Mutating a minibinder against LpqN

The target is lipoprotein LpqN from Mycobacteroides.

Target sequence: MVNLEPKAAGEPLLAVPQPEGWGHTSEMNTAAIRGLIFNKSLTANQFTPTAVITVADVTDGTSSLEQALVTEVGGIQQNGVSIESETSGTICGYPTKTVTYPIEGRPGSTLIVAAEHDRRIWTATVTIQTTAADNPTYIADKETIFNGFQVTFPEQ

Starting binder sequence: SREERETRRILEELKAALQEIIRVLKDRPRMTPKIAQEAQYRILALINEFLAIEDKAMKMPKEIRDLYEEVMRLALEAADELAEAQAERRRRQ

Predicted complex (target, then binder):
Amino acid sequence: MVNLEPKAAGEPLLAVPQPEGWGHTSEMNTAAIRGLIFNKSLTANQFTPTAVITVADVTDGTSSLEQALVTEVGGIQQNGVSIESETSGTICGYPTKTVTYPIEGRPGSTLIVAAEHDRRIWTATVTIQTTAADNPTYIADKETIFNGFQVTFPEQ
Amino acid sequence: SREERETRRILEELKAALQEIIRVLKDRPRMTPKIAQEAQYRILALINEFLAIEDKAMKMPKEIRDLYEEVMRLALEAADELAEAQAERRRRQ
């Protein structure tokens, strides 16, 4: 597990699994990016599988956690991609959606968590792509990353 | 060497792609949800490509290492510009 550093006041605390062979960097962190985990040994076709973890305060544009999830999925669809699968779930008691889609000829997957705390609504996402999605190690590691992603808030 | 020329070629292509993305993101009057989402996934894909060449580039002469670091800086700038463009859109709702 890697604990990711928060940047904005009140944002959730994020943690992500780091499967064997996956590295972590915060060098690409921005206003929205909270960390990257990647596996250079799984590189194929000049493309290293990388899970990018992002966070956004969506309070001003969203009235409910369900609306936040629907809006995020709608944003993916607006890029002209076809959602191949969409499943709902929960992480840390918060609702989630996991979607898969082709993007620029590659399989992409996004886990979306919508969380509410202290009258703010946040989305946290894990987005991963690869050029070699049939690799069994990639499949297992992606499942580990998505199933173990954590979203919490500090107690008062 | 041939490997150094190929690495430079790849880095120059990544640089050009990121510069184009930044120009698109800075054109705020033309910004739409579709443009922002497309830029997001292009940036993410370029990060995957950028990381794939890191180990090789960092073992090469200074010119190549400097170019690699320039590409990294552009990726950060693109991601920050995207985040600002998206935050601006949310404030208008």

All structures and binding outcomes here are computational predictions rather than measurements.

The first candidate carries D55->P and L76->P. Binder D55, in helix 2, forms a salt bridge with target K40, while L76, in helix 3, rests against target M28. Predicted affinity falls sharply, so the starting design remains the baseline. No reliable binding pose emerges. Proline lacks the backbone NH that a helix needs, so either mutation could distort the binder as well as remove a contact.

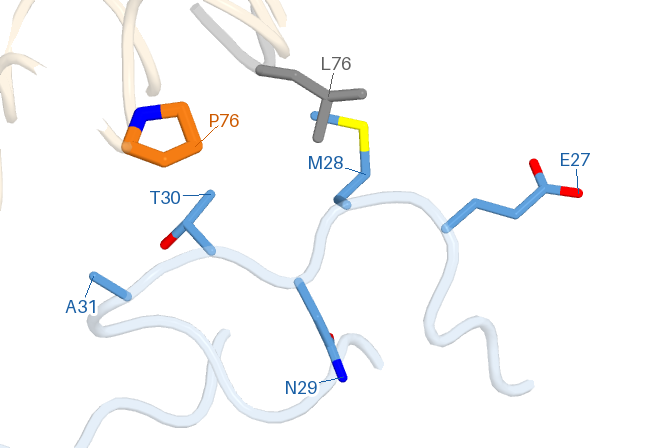
L76->P laid onto the baseline pose near target M28 and T30, with the old side chain gray, the new one orange and target residues blue. Throughout, dashed lines are the polar contacts of just the one model drawn; the text counts only contacts that most of the models share.

A52->Y changes a helix 2 alanine that sits against target Q46 and F47 and hydrogen bonds through its backbone to target T48. The mutation is predicted to be deleterious and is dropped. Tyrosine keeps the hydrogen bond and reaches target T43, but loses F47, and binder E54 stops packing against target K40. The ring probably needs more room than this spot offers.

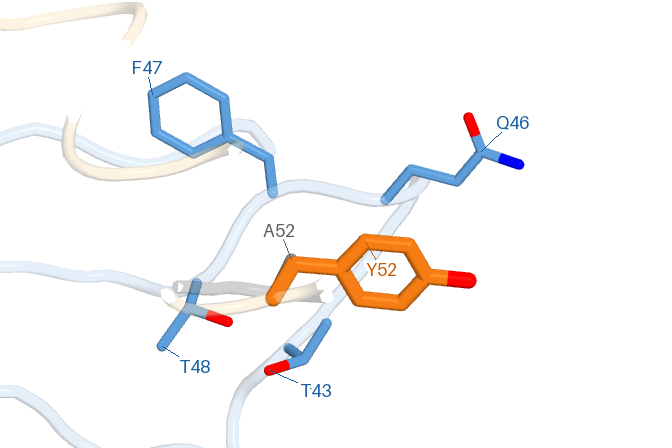
A52->Y beside target T43, Q46, F47 and T48.

One turn away, N48->H replaces an asparagine that touches target F47 and T48 and shares a backbone hydrogen bond with the latter. Computed binding goes down steeply, and the baseline stands. The complex cannot be modelled with confidence, but a ring may be hard to fit where the backbones come so close.

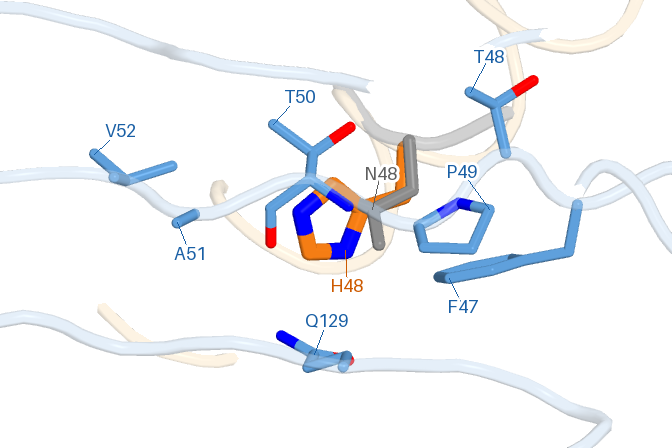
N48->H with target F47, T48, T50 and V52.

L44->Y alters a helix 2 leucine lying on the target's strand residues V52 and T127. This is predicted to strengthen binding greatly, and the candidate becomes the baseline. Tyrosine touches the same residues. Elsewhere, binder A75 gains target M28, binder A79 loses target T30, and binder Q37 loses its hydrogen bond to target G75. These shifts do not explain so large a gain, though a broad ring plausibly covers the sheet better than leucine.

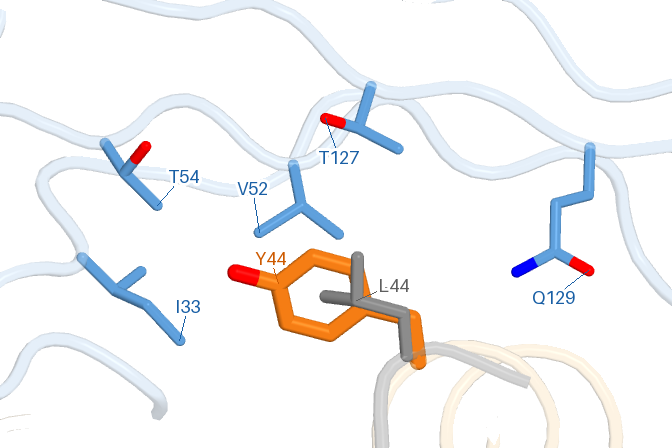
L44->Y among target V52, T54, T127 and Q129.

The next candidate combines A52->G, at the contact with target Q46 and F47, and A75->S, at the helix 3 contact with target M28. It underperforms badly in silico and is set aside. There is no trustworthy pose to inspect. Glycine removes a methyl group and tends to loosen helices, while serine adds polarity beside a methionine, so either could be responsible.

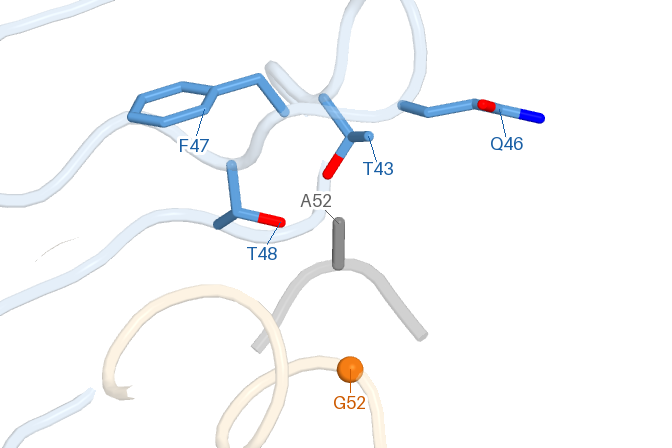
A52->G near target Q46, F47 and T48.

K34->Q comes together with N48->F. Binder K34, in helix 2, only grazes target Q78 and N79, whereas N48 in this baseline adds a hydrogen bond with target T50 to its earlier contacts. The pair is predicted to be strongly deleterious, and neither is kept. No dependable pose results. The resemblance to the histidine result suggests crowding at position 48, although Q34 may contribute.

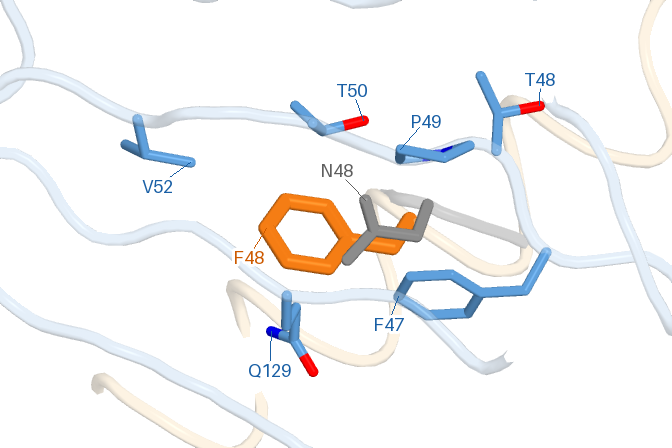
N48->F alongside target F47, T48, T50 and V52.

P33->T and A83->W change a helix 2 proline touching target Q78 and a helix 3 alanine just within reach of target A31 and A32. Predicted affinity falls, leaving the baseline in place. Threonine keeps the Q78 contact and tryptophan settles against both alanines, while binder A75 loses target M28. Binder E38 and Y41 also gain contacts, so added contact alone is evidently not enough. The bulky tryptophan may shift helix 3, but its effect is not isolated.

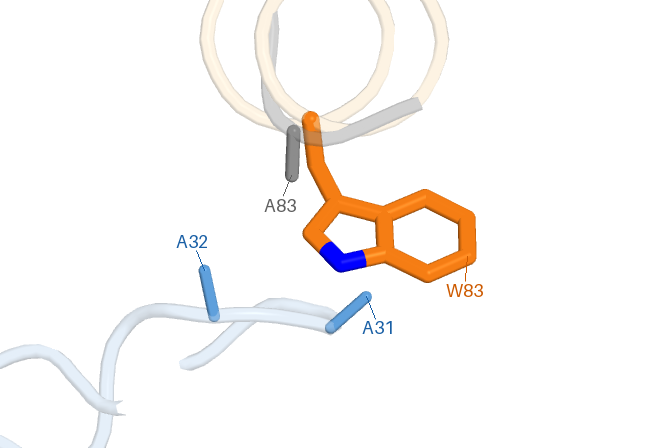
A83->W next to target A31 and A32.

N48->T returns to the asparagine that engages target F47, T48 and T50. It is predicted to weaken binding severely and is discarded. Threonine keeps only F47, binder L51 loses target T50, and binder A52 loses target Q46 and its hydrogen bond to T48. Binder E54 also ends up near the like-charged target E27. Threonine is small but branches right beside the backbone, which may pry this snug region apart.

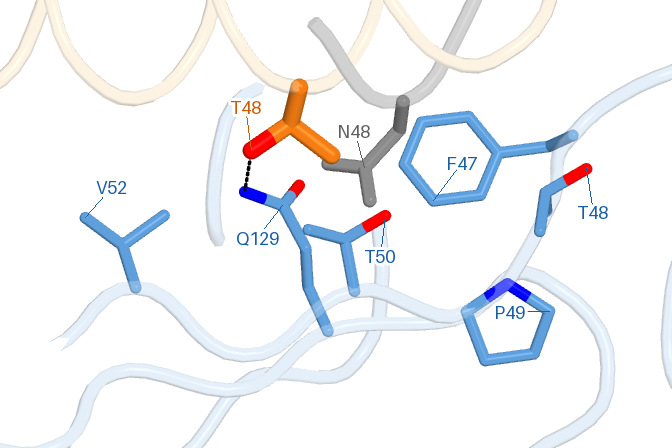
N48->T facing target F47, T48 and T50.

Another candidate pairs A52->S, beside target Q46 and F47, with R90->F, where helix 3 meets target V58. Computed binding goes down, so both are left behind. Serine preserves the alanine's contacts and adds a hydrogen bond to the Q46 backbone, and phenylalanine touches target T71 as well as V58. The contacts do not account for the decline.

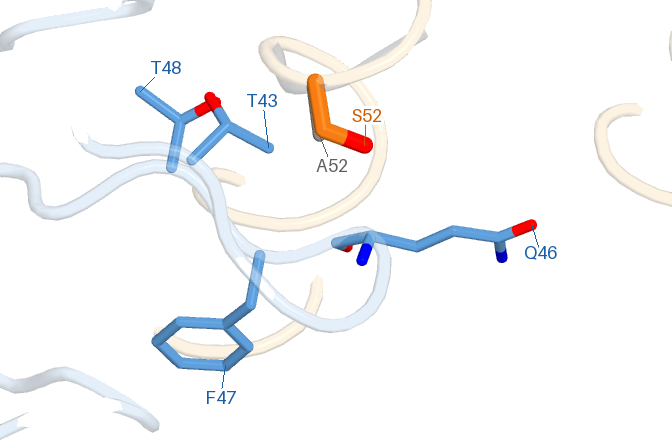
A52->S with target Q46, F47 and T48.

D55->G and R90->D replace the binder's partners for target K40 and V58, respectively. Predicted affinity drops a long way, and the baseline is unchanged. The model finds no convincing pose. Likely costs include the lost salt bridge, a more flexible helix 2 and a new negative charge near target D57 and D60, but they cannot be separated.

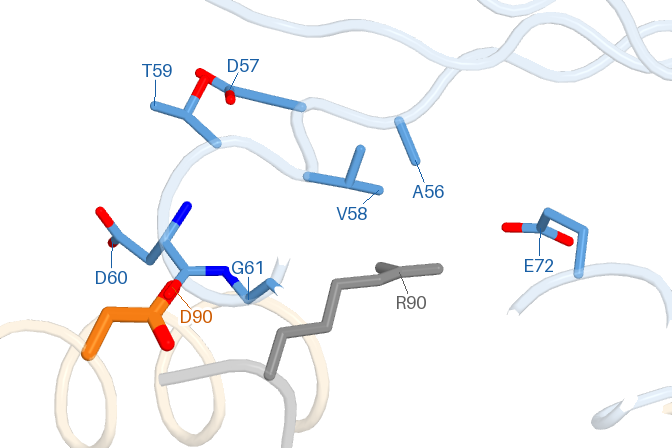
R90->D laid onto the baseline pose near target D57, V58, D60 and E72.

I47->Y and A52->L both alter helix 2, where I47 touches target M28 and A52 lies against target Q46 and F47. This candidate underperforms by a wide margin in silico and is not kept. Tyrosine extends to target I33 and L36, but leucine loses F47 and the hydrogen bond to target T48. Binder Q37, Y44 and A45 also lose contacts, suggesting a displaced helix. Bulk at position 52 is a reasonable suspect given A52->Y, though Y47 may share the blame.

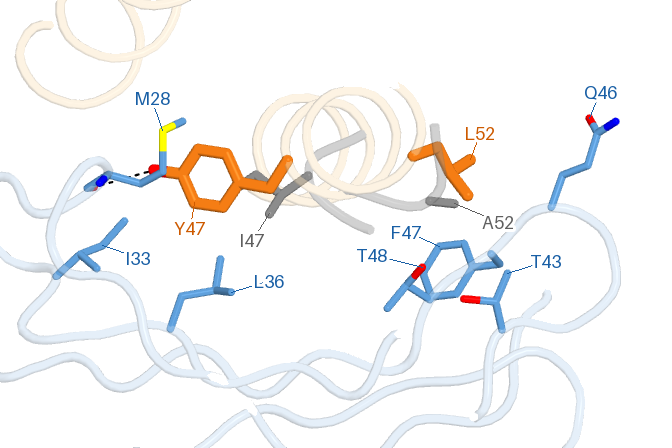
A52->L and I47->Y with target M28, I33, L36, Q46 and F47.

Next come Y41->M and N48->A. Binder Y41, in helix 2, lies against target Y101 and I103 and hydrogen bonds to Y101, while N48 meets target F47, T48 and T50. The combination is predicted to be beneficial and joins Y44 in the baseline. Methionine gives up the hydrogen bond but keeps both neighbours and reaches target T127 and Q129. Alanine retains F47 and the backbone bond to T48. A flexible chain at 41 and a compact one at 48 may seat the helix better, but neither can be credited alone.

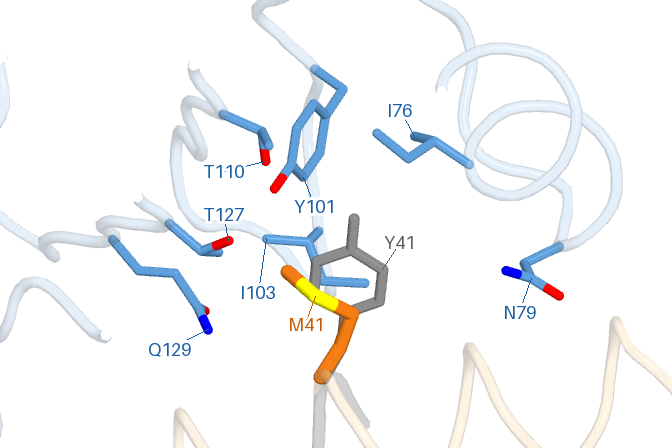
Y41->M among target Y101, I103, T127 and Q129.

A48->S adds a hydroxyl to that alanine beside target F47 and T48. The change is predicted to be neutral, so alanine stays. Serine keeps the existing contacts and adds hydrogen bonds to target T50 and the T48 backbone. These may only repay the cost of stripping water from the hydroxyl, suggesting that fit matters more here than polarity.

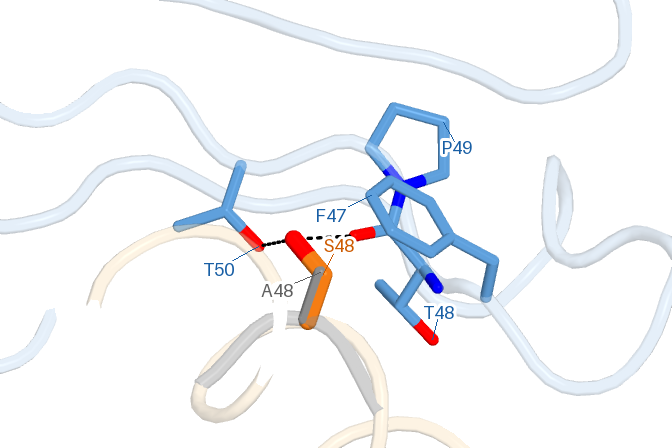
A48->S beside target F47, T48, P49 and T50.

M41->D and L76->K replace the methionine spanning target Y101, I103, T127 and Q129 and the leucine on target M28. Computed binding is about level, and the baseline is retained. Aspartate hydrogen bonds to target N79 and touches I103 and E104, while lysine still lies on M28, probably through its hydrocarbon stem. Binder P33 and K34 gain target Q78, and the backbone of binder R42 bonds to target E104. These new interactions may offset the lost packing.

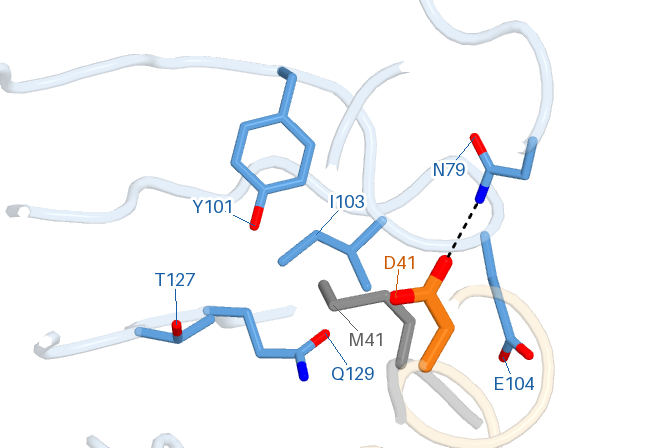
M41->D with target N79, Y101, I103 and E104.

L14->K changes a helix 1 leucine that has no consistent contact with the target. Predicted affinity hardly moves, and leucine stays. Lysine makes no lasting contact either, which probably explains the indifference, despite some contacts shifting elsewhere.

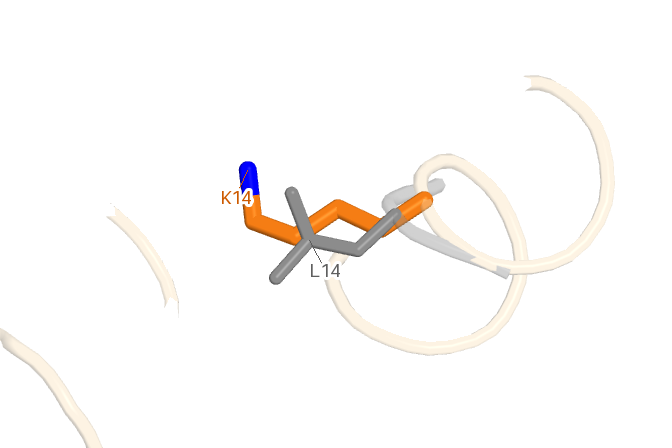
L14->K, with no target residue close enough to draw.

Y44->F removes the hydroxyl from the binder ring resting on target V52 and T127. This is predicted to be neutral, and tyrosine is retained. Phenylalanine makes the same contacts, implying that the ring, rather than its hydroxyl, provides the advantage over leucine.

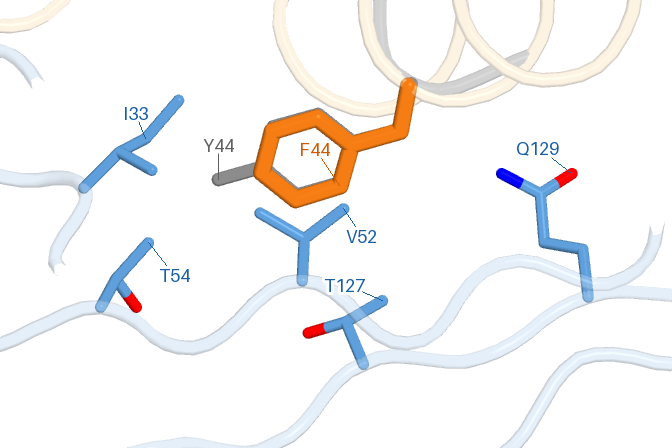
Y44->F among target V52, T54, T127 and Q129.

The best design overall carries Y41->M, L44->Y and N48->A, and far outperforms the start in silico, with a confidently modelled interface.

Final binder sequence: SREERETRRILEELKAALQEIIRVLKDRPRMTPKIAQEAQMRIYALIAEFLAIEDKAMKMPKEIRDLYEEVMRLALEAADELAEAQAERRRRQ

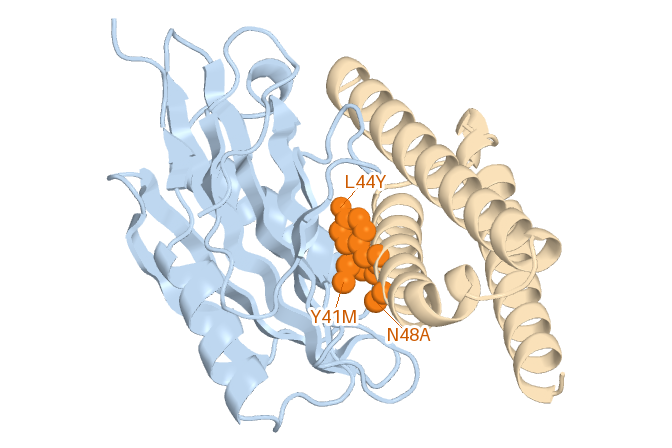
The whole final complex, with the target pale blue, the binder pale orange and the side chains of binder M41, Y44 and A48 as orange spheres.

The predictions favor a binder whose helix 2 carries most of the interface. The clearest preference is an aromatic ring at position 44, tyrosine or phenylalanine, over target V52 and T127. Position 48 does best with alanine or serine, and position 52 with alanine, where the binder backbone hydrogen bonds to target T48. Methionine suits position 41 near target Y101 and I103, although aspartate is tolerated there in the company of K76.

Around this core, the favored design keeps acidic E54 and D55 beside target K40, I47, A75 and L76 around target M28, and R90 on target V58, though none of these was changed alone. The predictions argue against rings or threonine at 48 and bulk at 52 and, from paired mutations only, against introducing proline or glycine into the contacting helices. An extra contact or hydrogen bond is not in itself a reason to expect tighter binding.